# Mutating a Minibinder Against a Toprim Domain-Containing Protein

The target is a Toprim domain-containing protein from unclassified Candidatus Bathyarchaeota.

Target sequence: MMDMGSMGELLQELRDVLSRLSEEAASGKPLLVEGKSDVRALRSLGVEGRFITTKSGGRSIPDLALELASSWDEVIILTDFDEAGRELARRWAVELEGLGLKANMTYWRWLRGLVGSFAKDVEGLPSLIETLMRKTGIRLGKGRW

Starting binder sequence: MTRRERDAEQLRRMLRQRRLIRSLEREAKKPEEKERAKRALKDIEEDIAEYRAYVRASREAEQ

Predicted starting complex, target first:
Amino acid sequence: MMDMGSMGELLQELRDVLSRLSEEAASGKPLLVEGKSDVRALRSLGVEGRFITTKSGGRSIPDLALELASSWDEVIILTDFDEAGRELARRWAVELEGLGLKANMTYWRWLRGLVGSFAKDVEGLPSLIETLMRKTGIRLGKGRW
Amino acid sequence: MTRRERDAEQLRRMLRQRRLIRSLEREAKKPEEKERAKRALKDIEEDIAEYRAYVRASREAEQ
């Protein structure tokens, strides 16, 4: 039995949150991320679904929120984990909830709490996970990471 | 799952994360790793306080 240590616990928690996020995405809830690199990162970790980027198209938050409200009743928000990303997430939550949508911050809070000191954004998750697996010696299953 | 159960689950998760970050700080071997863990600890404490306030405000709105 390898020494799990706190890094091993961190890796297991990351596996847990990504598994749950993947289930949410598979159920059809759109994921709101900042850019295309975040989408690629989530797909590389096995999260498939409907992605919406905040940095494309030049649309204002109110305009994009109206478009989302016409199609969905809940949005999962996954902005960057730094202070700017937190403020952006709050702005999105206010606009979405003002239109009657559920602004799901569960995964943002979960991930920020686990990795906010190690990665500034979702794009950084695959590299962090690879590093943790190497340092802990925890063997990958046959899953995507 | 009820709103109260969801709120409790989220808080338990944050408290578990804080415990993990404390362990990372304790286990850190390099000064930069320890400093990062201390910053993460400050961040999670702020997140917990903010979440408790959010739950409290939500309950007051129900009354």
């Amino acid at each position: 039995m390898m020494d799990m240590g706190s890094m091993g616990e961190l890796l297991q928690e990351l596996r847990d949150v990504l598994s749950r996020l993947s289930e949410e995405a598979a159920s059809g809830k759109p994921l709101l991320v900042e850019g295309k690199s975040d989408v690629r990162a989530l797909r590389s970790l096995g999260v498939e679904g409907r992605f919406i980027t905040t940095k494309s198209g030049g649309r204002s938050i109110p305009d994009l929120a109206l478009e989302l409200a016409s199609s969905w009743d809940e949005v999962i928000i996954l902005t960057d984990f730094d202070e700017a990303g937190r403020e952006l997430a709050r702005r999105w939550a206010v606009e979405l909830e003002g239109l009657g949508l559920k602004a799901n911050m569960t995964y943002w809070r979960w991930l920020r709490g686990l990795v906010g000191s190690f990665a500034k954004d979702v794009e950084g998750l695959p590299s962090l996970i690879e590093t943790l697996m190497r340092k802990t010696g925890i063997r990958l299953g046959k899953g995507r990471w | 799952m009820t709103r109260r159960e969801r709120d409790a689950e989220q808080l338990r998760r944050m408290l578990r994360q804080r415990r993990l970050i404390r362990s990372l700080e304790r286990e850190a071997k390099k000064p930069e790793e320890k400093e990062r863990a201390k910053r993460a600890l400050k961040d999670i404490e702020e997140d917990i306080a903010e979440y408790r306030a959010y739950v409290r405000a939500s309950r007051e709105a129900e009354q």

Nothing here is measured in a lab: the structures are computed, and each outcome is judged from the predicted interface.

## Round 1

How should L20F rank against the starting design in predicted binding?

Far below it. On the binder's first helix, L20 rests against target S6, E9 and L10. With phenylalanine, the binder cannot be placed reliably, suggesting that the rigid ring fits this helical surface less well than leucine does. The starting design remains the current lead.

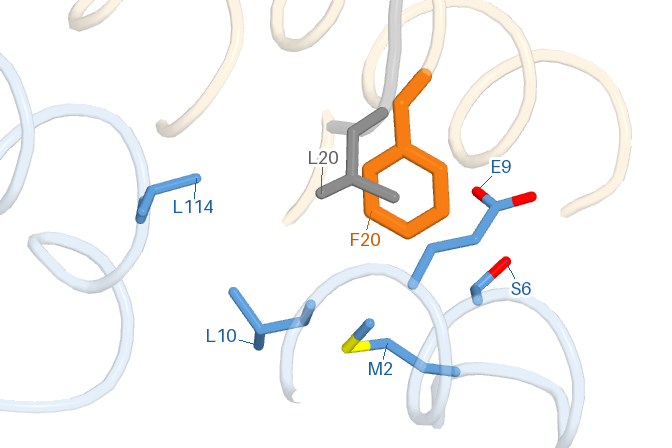
L20F near target S6, E9 and L10, with the old side chain in gray, the new one in orange and target residues in blue. Dashes in these pictures mark polar contacts in a single prediction; the description keeps to bonds found in a majority of the models.

## Round 2

Is the version with R13L and L20W a better binder than the current lead?

No, it is predicted to be far poorer. The lead's first helix lays R13 against target W110 and L20 against target S6, E9 and L10, while the variant has no dependable bound structure. Another large ring at position 20 may be the problem, but R13L could contribute too.

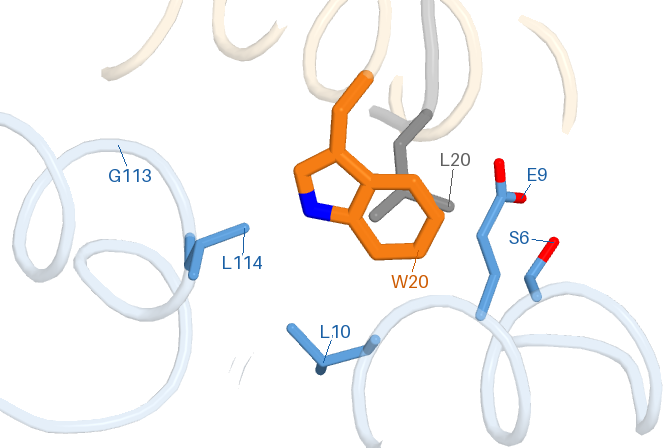
L20W beside target S6, E9 and L10.

## Round 3

Do Q17Y and D47W together weaken or strengthen binding?

They greatly weaken predicted binding. Binder Q17, on the first helix, hydrogen-bonds to the backbone of target W110 and touches G113 and L114. Binder D47, on the second, forms salt bridges with target R86 and R112. The variant's placement is uncertain, and added bulk cannot be separated from lost charge as the cause.

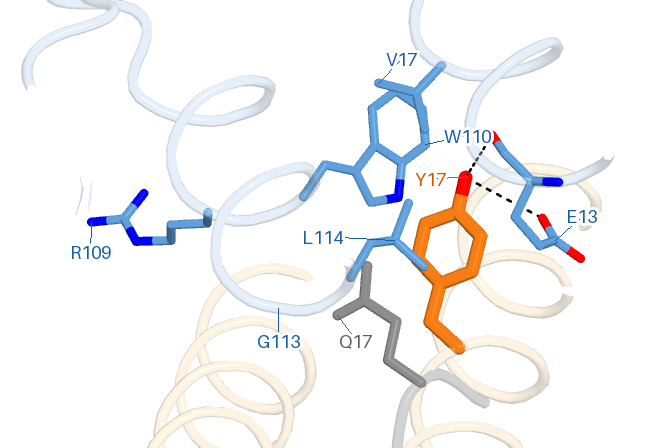
Q17Y with target W110, G113 and L114.

## Round 4

Does Q17D enhance binding to the target?

No, it sharply reduces modelled binding, and no convincing complex emerges. Aspartate is shorter than glutamine and lacks its amide hydrogen-bond donor. Placing a negative charge against target G113 and L114, which offer nothing to balance it, is probably costly.

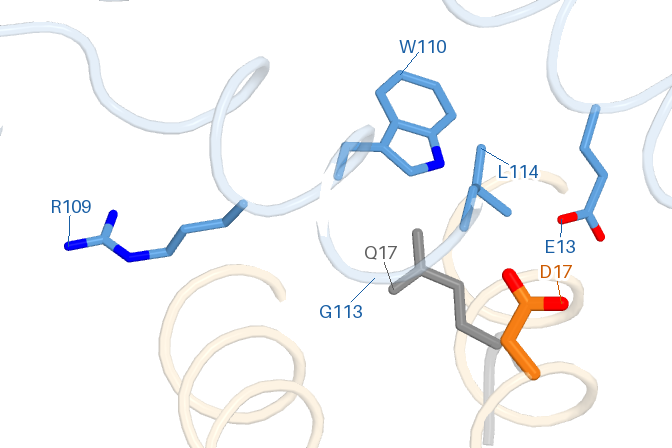
Q17D among target E13, W110, G113 and L114.

## Round 5

Where should the variant with E9D and R16A rank against the current lead?

Far below it in predicted binding. On the first helix, binder E9 only grazes target R20, while binder R16 forms a salt bridge with target E13. The variant finds no clear seat on the target. Losing the bridge is a plausible cause, though neither mutation is tested alone.

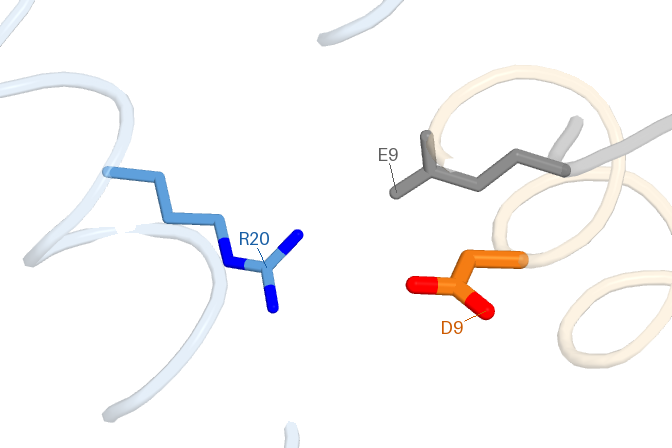
Binder E9D next to target R20.

## Round 6

Does D43I make a better binder than the current lead?

No, it is expected to be a poorer one. Binder D43, on the second helix, pairs with the positive charge of target R112. Isoleucine cannot, and the bound arrangement becomes uncertain. The position may prefer a polar side chain, although this does not show that it needs a charge.

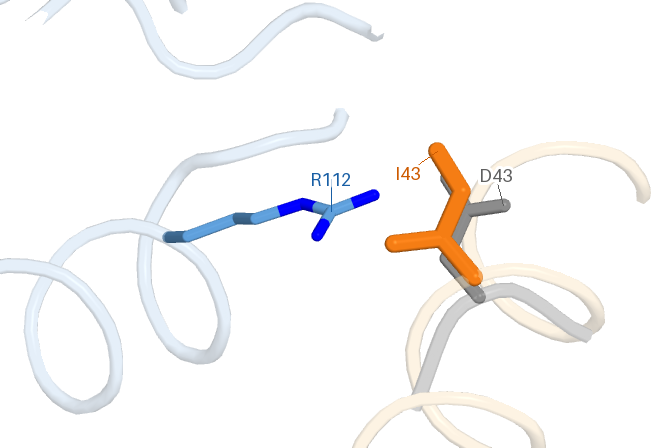
D43I beside target R112.

## Round 7

Is binding weakened or strengthened by R13Y with D47T?

It is predicted to be much weaker. The mutations replace the binder arginine lying on target W110 and remove the charge that bridges target R86 and R112. With no trustworthy complex and two changes at once, their shares of the loss are unknown.

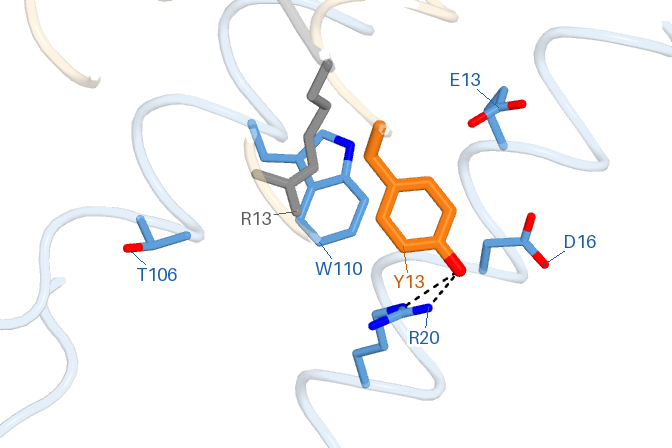
R13Y near target E13, R20 and W110.

## Round 8

Does D47Y enhance binding?

No, computed binding falls steeply, and the binder's position becomes doubtful. Tyrosine puts a large neutral ring where a small carboxylate engages target R86 and R112. Either size or lost charge could explain the drop.

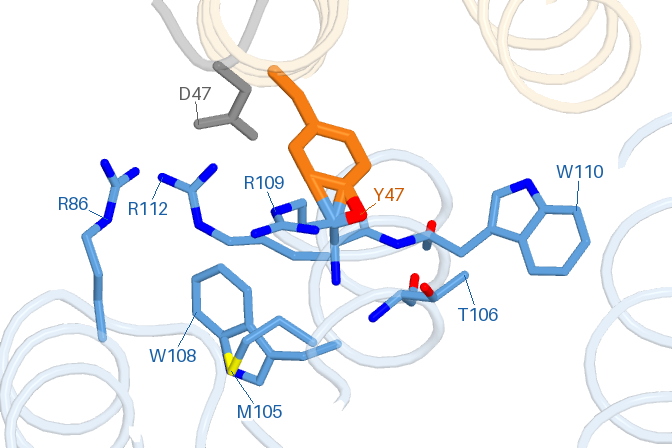
D47Y with target R86, R109 and R112.

## Round 9

How should R36L rank against the current lead?

Above it in predicted binding. Binder R36, on the second helix, hydrogen-bonds to the backbone of target S117 and lies against S117 and F118. Leucine keeps only the F118 contact. A nonpolar side chain may suit that aromatic ring in this version of the binder. R36L is carried forward.

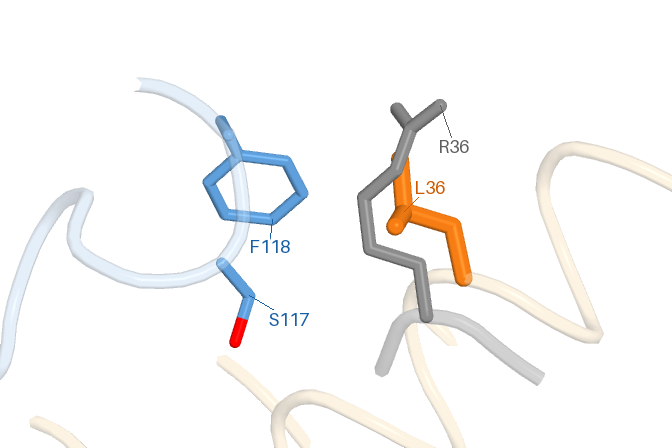
R36L beside target S117 and F118.

## Round 10

Is the D47N version a better binder than the current lead?

No, it is modelled as far poorer. The salt bridges to target R86 and R112 give way to a hydrogen bond with R112, and binder E27 now sits near the like-charged target D3. Since asparagine is about the size of aspartate, the negative charge appears to be what matters at position 47.

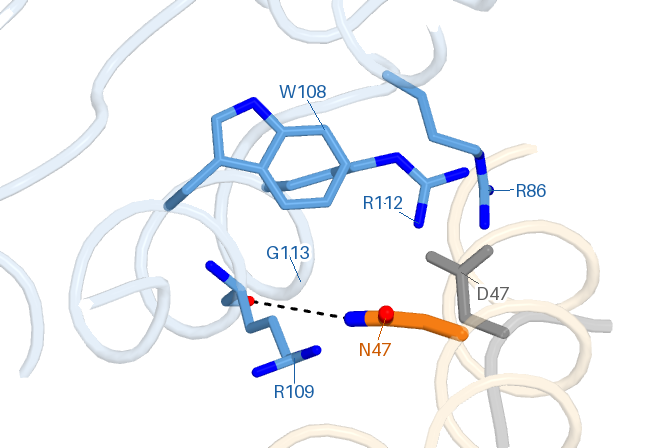
D47N near target R86 and R112.

## Round 11

Does Y51H weaken or strengthen binding?

It markedly weakens predicted binding. Binder Y51, on the second helix, lies against target R109, whereas the histidine variant cannot be placed with confidence. Tyrosine's larger ring may give the arginine a better surface to rest on.

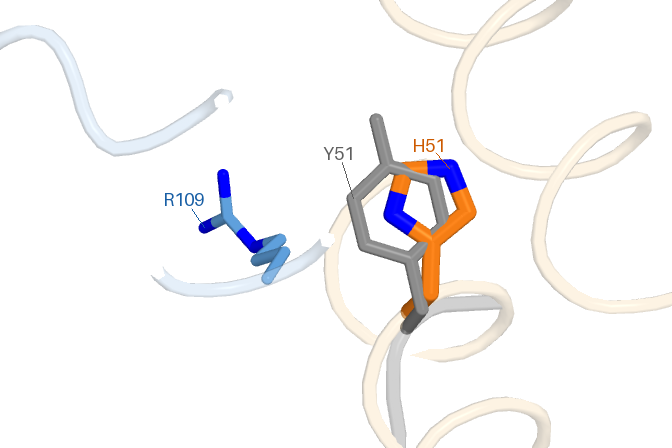
Y51H overlaid on the earlier design's pose, beside target R109.

## Round 12

Does R13Q enhance binding to the target?

No, it reduces expected binding. Glutamine still touches target W110 and removes a positive charge close to target R20, which might seem helpful. The contacts alone do not explain the loss, though arginine may interact more favorably with the tryptophan ring.

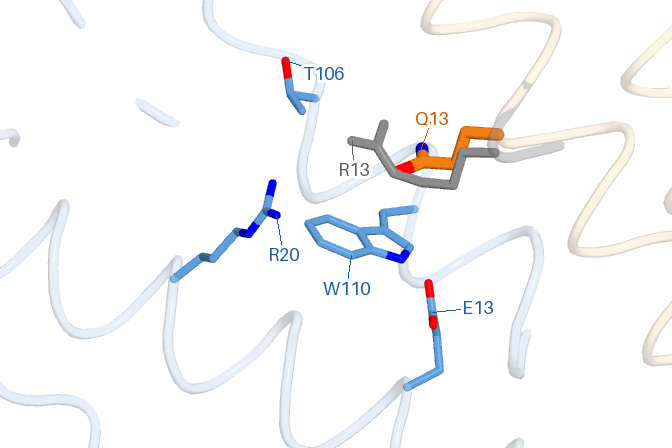
R13Q with target R20 and W110.

## Round 13

Where should Q17N with L24I rank against the current lead?

Far below it in computed binding. Binder N17 still touches target G113 and L114 but lacks the hydrogen bond to W110's backbone. Further along the first helix, position 24 keeps target S6 and trades M7 for L10. Either change could be responsible, so this does not establish that the hydrogen bond is essential.

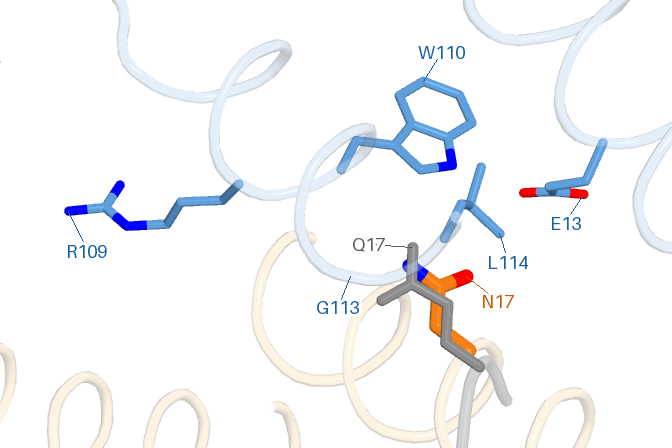
Q17N beside target W110, G113 and L114.

## Round 14

Do E27P and L36F make a better binder than the current lead?

No, the prediction is for a much poorer one, with no reliable bound structure. In the lead, binder E27 hydrogen-bonds to target S6, including its backbone, and binder L36 touches target F118. Proline cannot make those bonds and may distort the first helix, while phenylalanine may crowd F118. The effects cannot be separated.

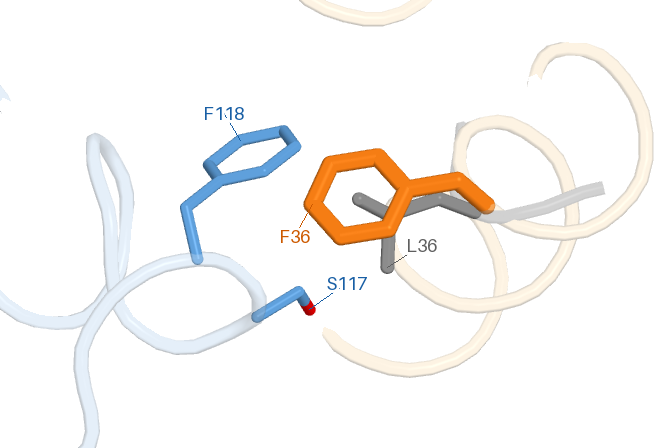
L36F overlaid on the earlier design's pose, near target S117 and F118.

## Round 15

Does D43N weaken or strengthen binding?

It strengthens predicted binding. In the current lead, binder D43 hydrogen-bonds to target S117 instead of pairing with R112 as it does in the starting design. Asparagine keeps that bond, so the contacts leave the gain unexplained, but the charge seems dispensable here. D43N joins R36L in the current lead.

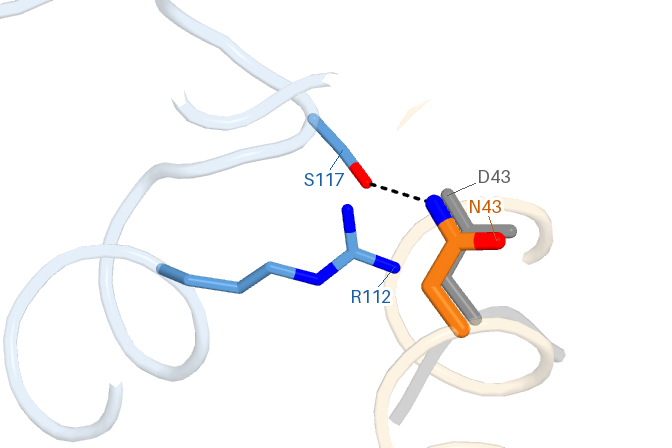
D43N with target R112 and S117.

## Round 16

Does the reverse mutation L36R enhance the current lead's binding?

No, it greatly reduces modelled binding. Arginine touches target S117 and F118 and makes a backbone hydrogen bond with S117. Elsewhere, binder N43 trades its S117 bond for contact with target R112, binder Q10 leaves target R109, and binder E9 gains a salt bridge with target R20. These scattered shifts suggest a less favorable overall fit.

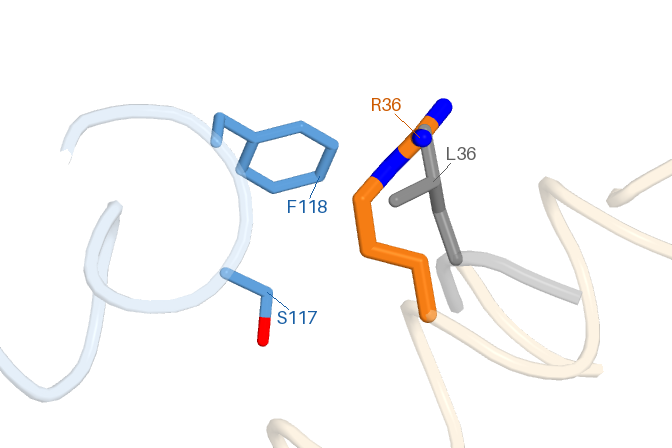
L36R next to target S117 and F118.

## Round 17

How should I21G with E33L rank against the current lead?

Far below it in expected binding. Binder I21 only brushes target G113, and glycine makes no lasting contact and may loosen the first helix. On the second helix, E33L exchanges a salt bridge with target K135 for glancing contact with M7 and F118. Either mutation, or both, could account for the loss.

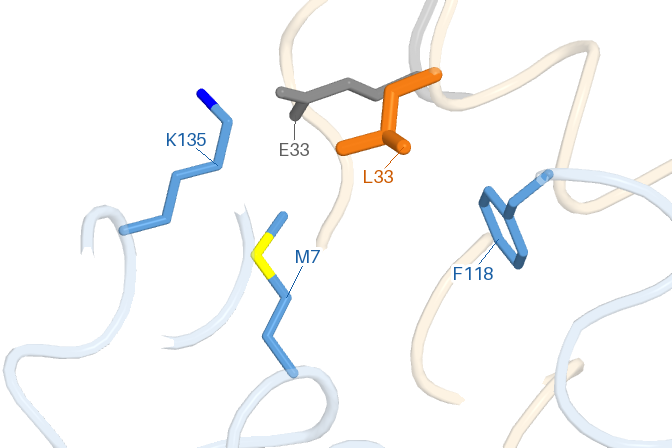
E33L near target M7, F118 and K135.

## Round 18

Is the version with Q17T and L36R a better binder than the current lead?

Yes, it is predicted to be better, and both mutations are kept. Binder T17 stays against target G113 and L114 without the hydrogen bond to W110. Binder R36 touches target S117 and F118, and binder N43 loses its S117 bond.

This variant differs from that of round 16 only by Q17T, so threonine earns the credit when R36 is present, perhaps because it is compact enough to sit snugly on the target helix. T17 with L36 remains untested.

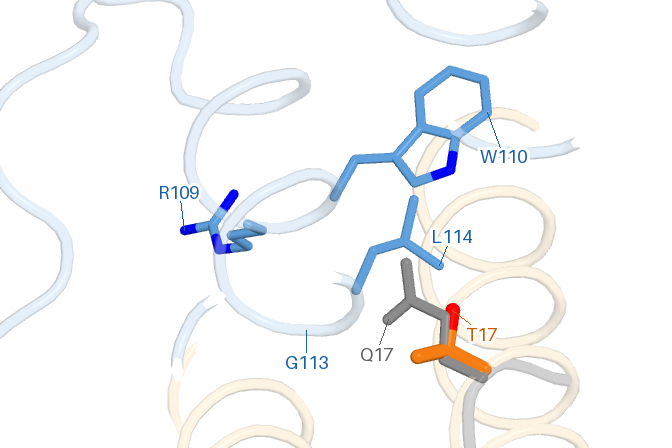
Q17T among target R109, W110, G113 and L114.

## The final design and what the target favors

The round 18 variant is the best overall, with far better predicted binding than the start. It carries Q17T and D43N, with position 36 back to arginine.

Final binder sequence: MTRRERDAEQLRRMLRTRRLIRSLEREAKKPEEKERAKRALKNIEEDIAEYRAYVRASREAEQ

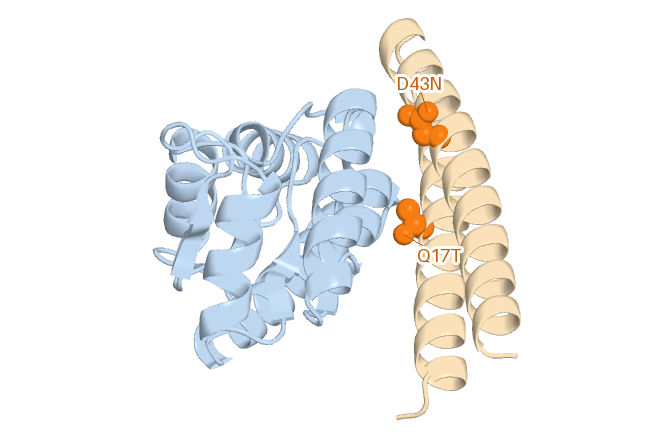
The whole final complex, with the target in pale blue, the binder in pale orange and the side chains changed by Q17T and D43N as orange spheres.

On the binder's first helix, the predictions favor arginine at 13 against target W110, a neutral residue at 17 against G113 and L114 (threonine when paired with R36), and leucine at 20 against S6, E9 and L10. Binder L24 and E27 also meet the target around S6, though each is changed only alongside another mutation.

On the second helix, they favor a negative charge at 47 for target R86 and R112, tyrosine at 51 against R109, and a polar residue at 43, preferably asparagine. Binder E33 and E50 keep salt bridges with target K135 and R86, respectively, without being tested individually. Beside target F118, position 36 can take leucine or arginine, depending on the rest of the binder.

The predictions argue against aromatic bulk at binder position 20, aspartate at 17, glutamine at 13, isoleucine at 43, histidine at 51 and any loss of charge at 47.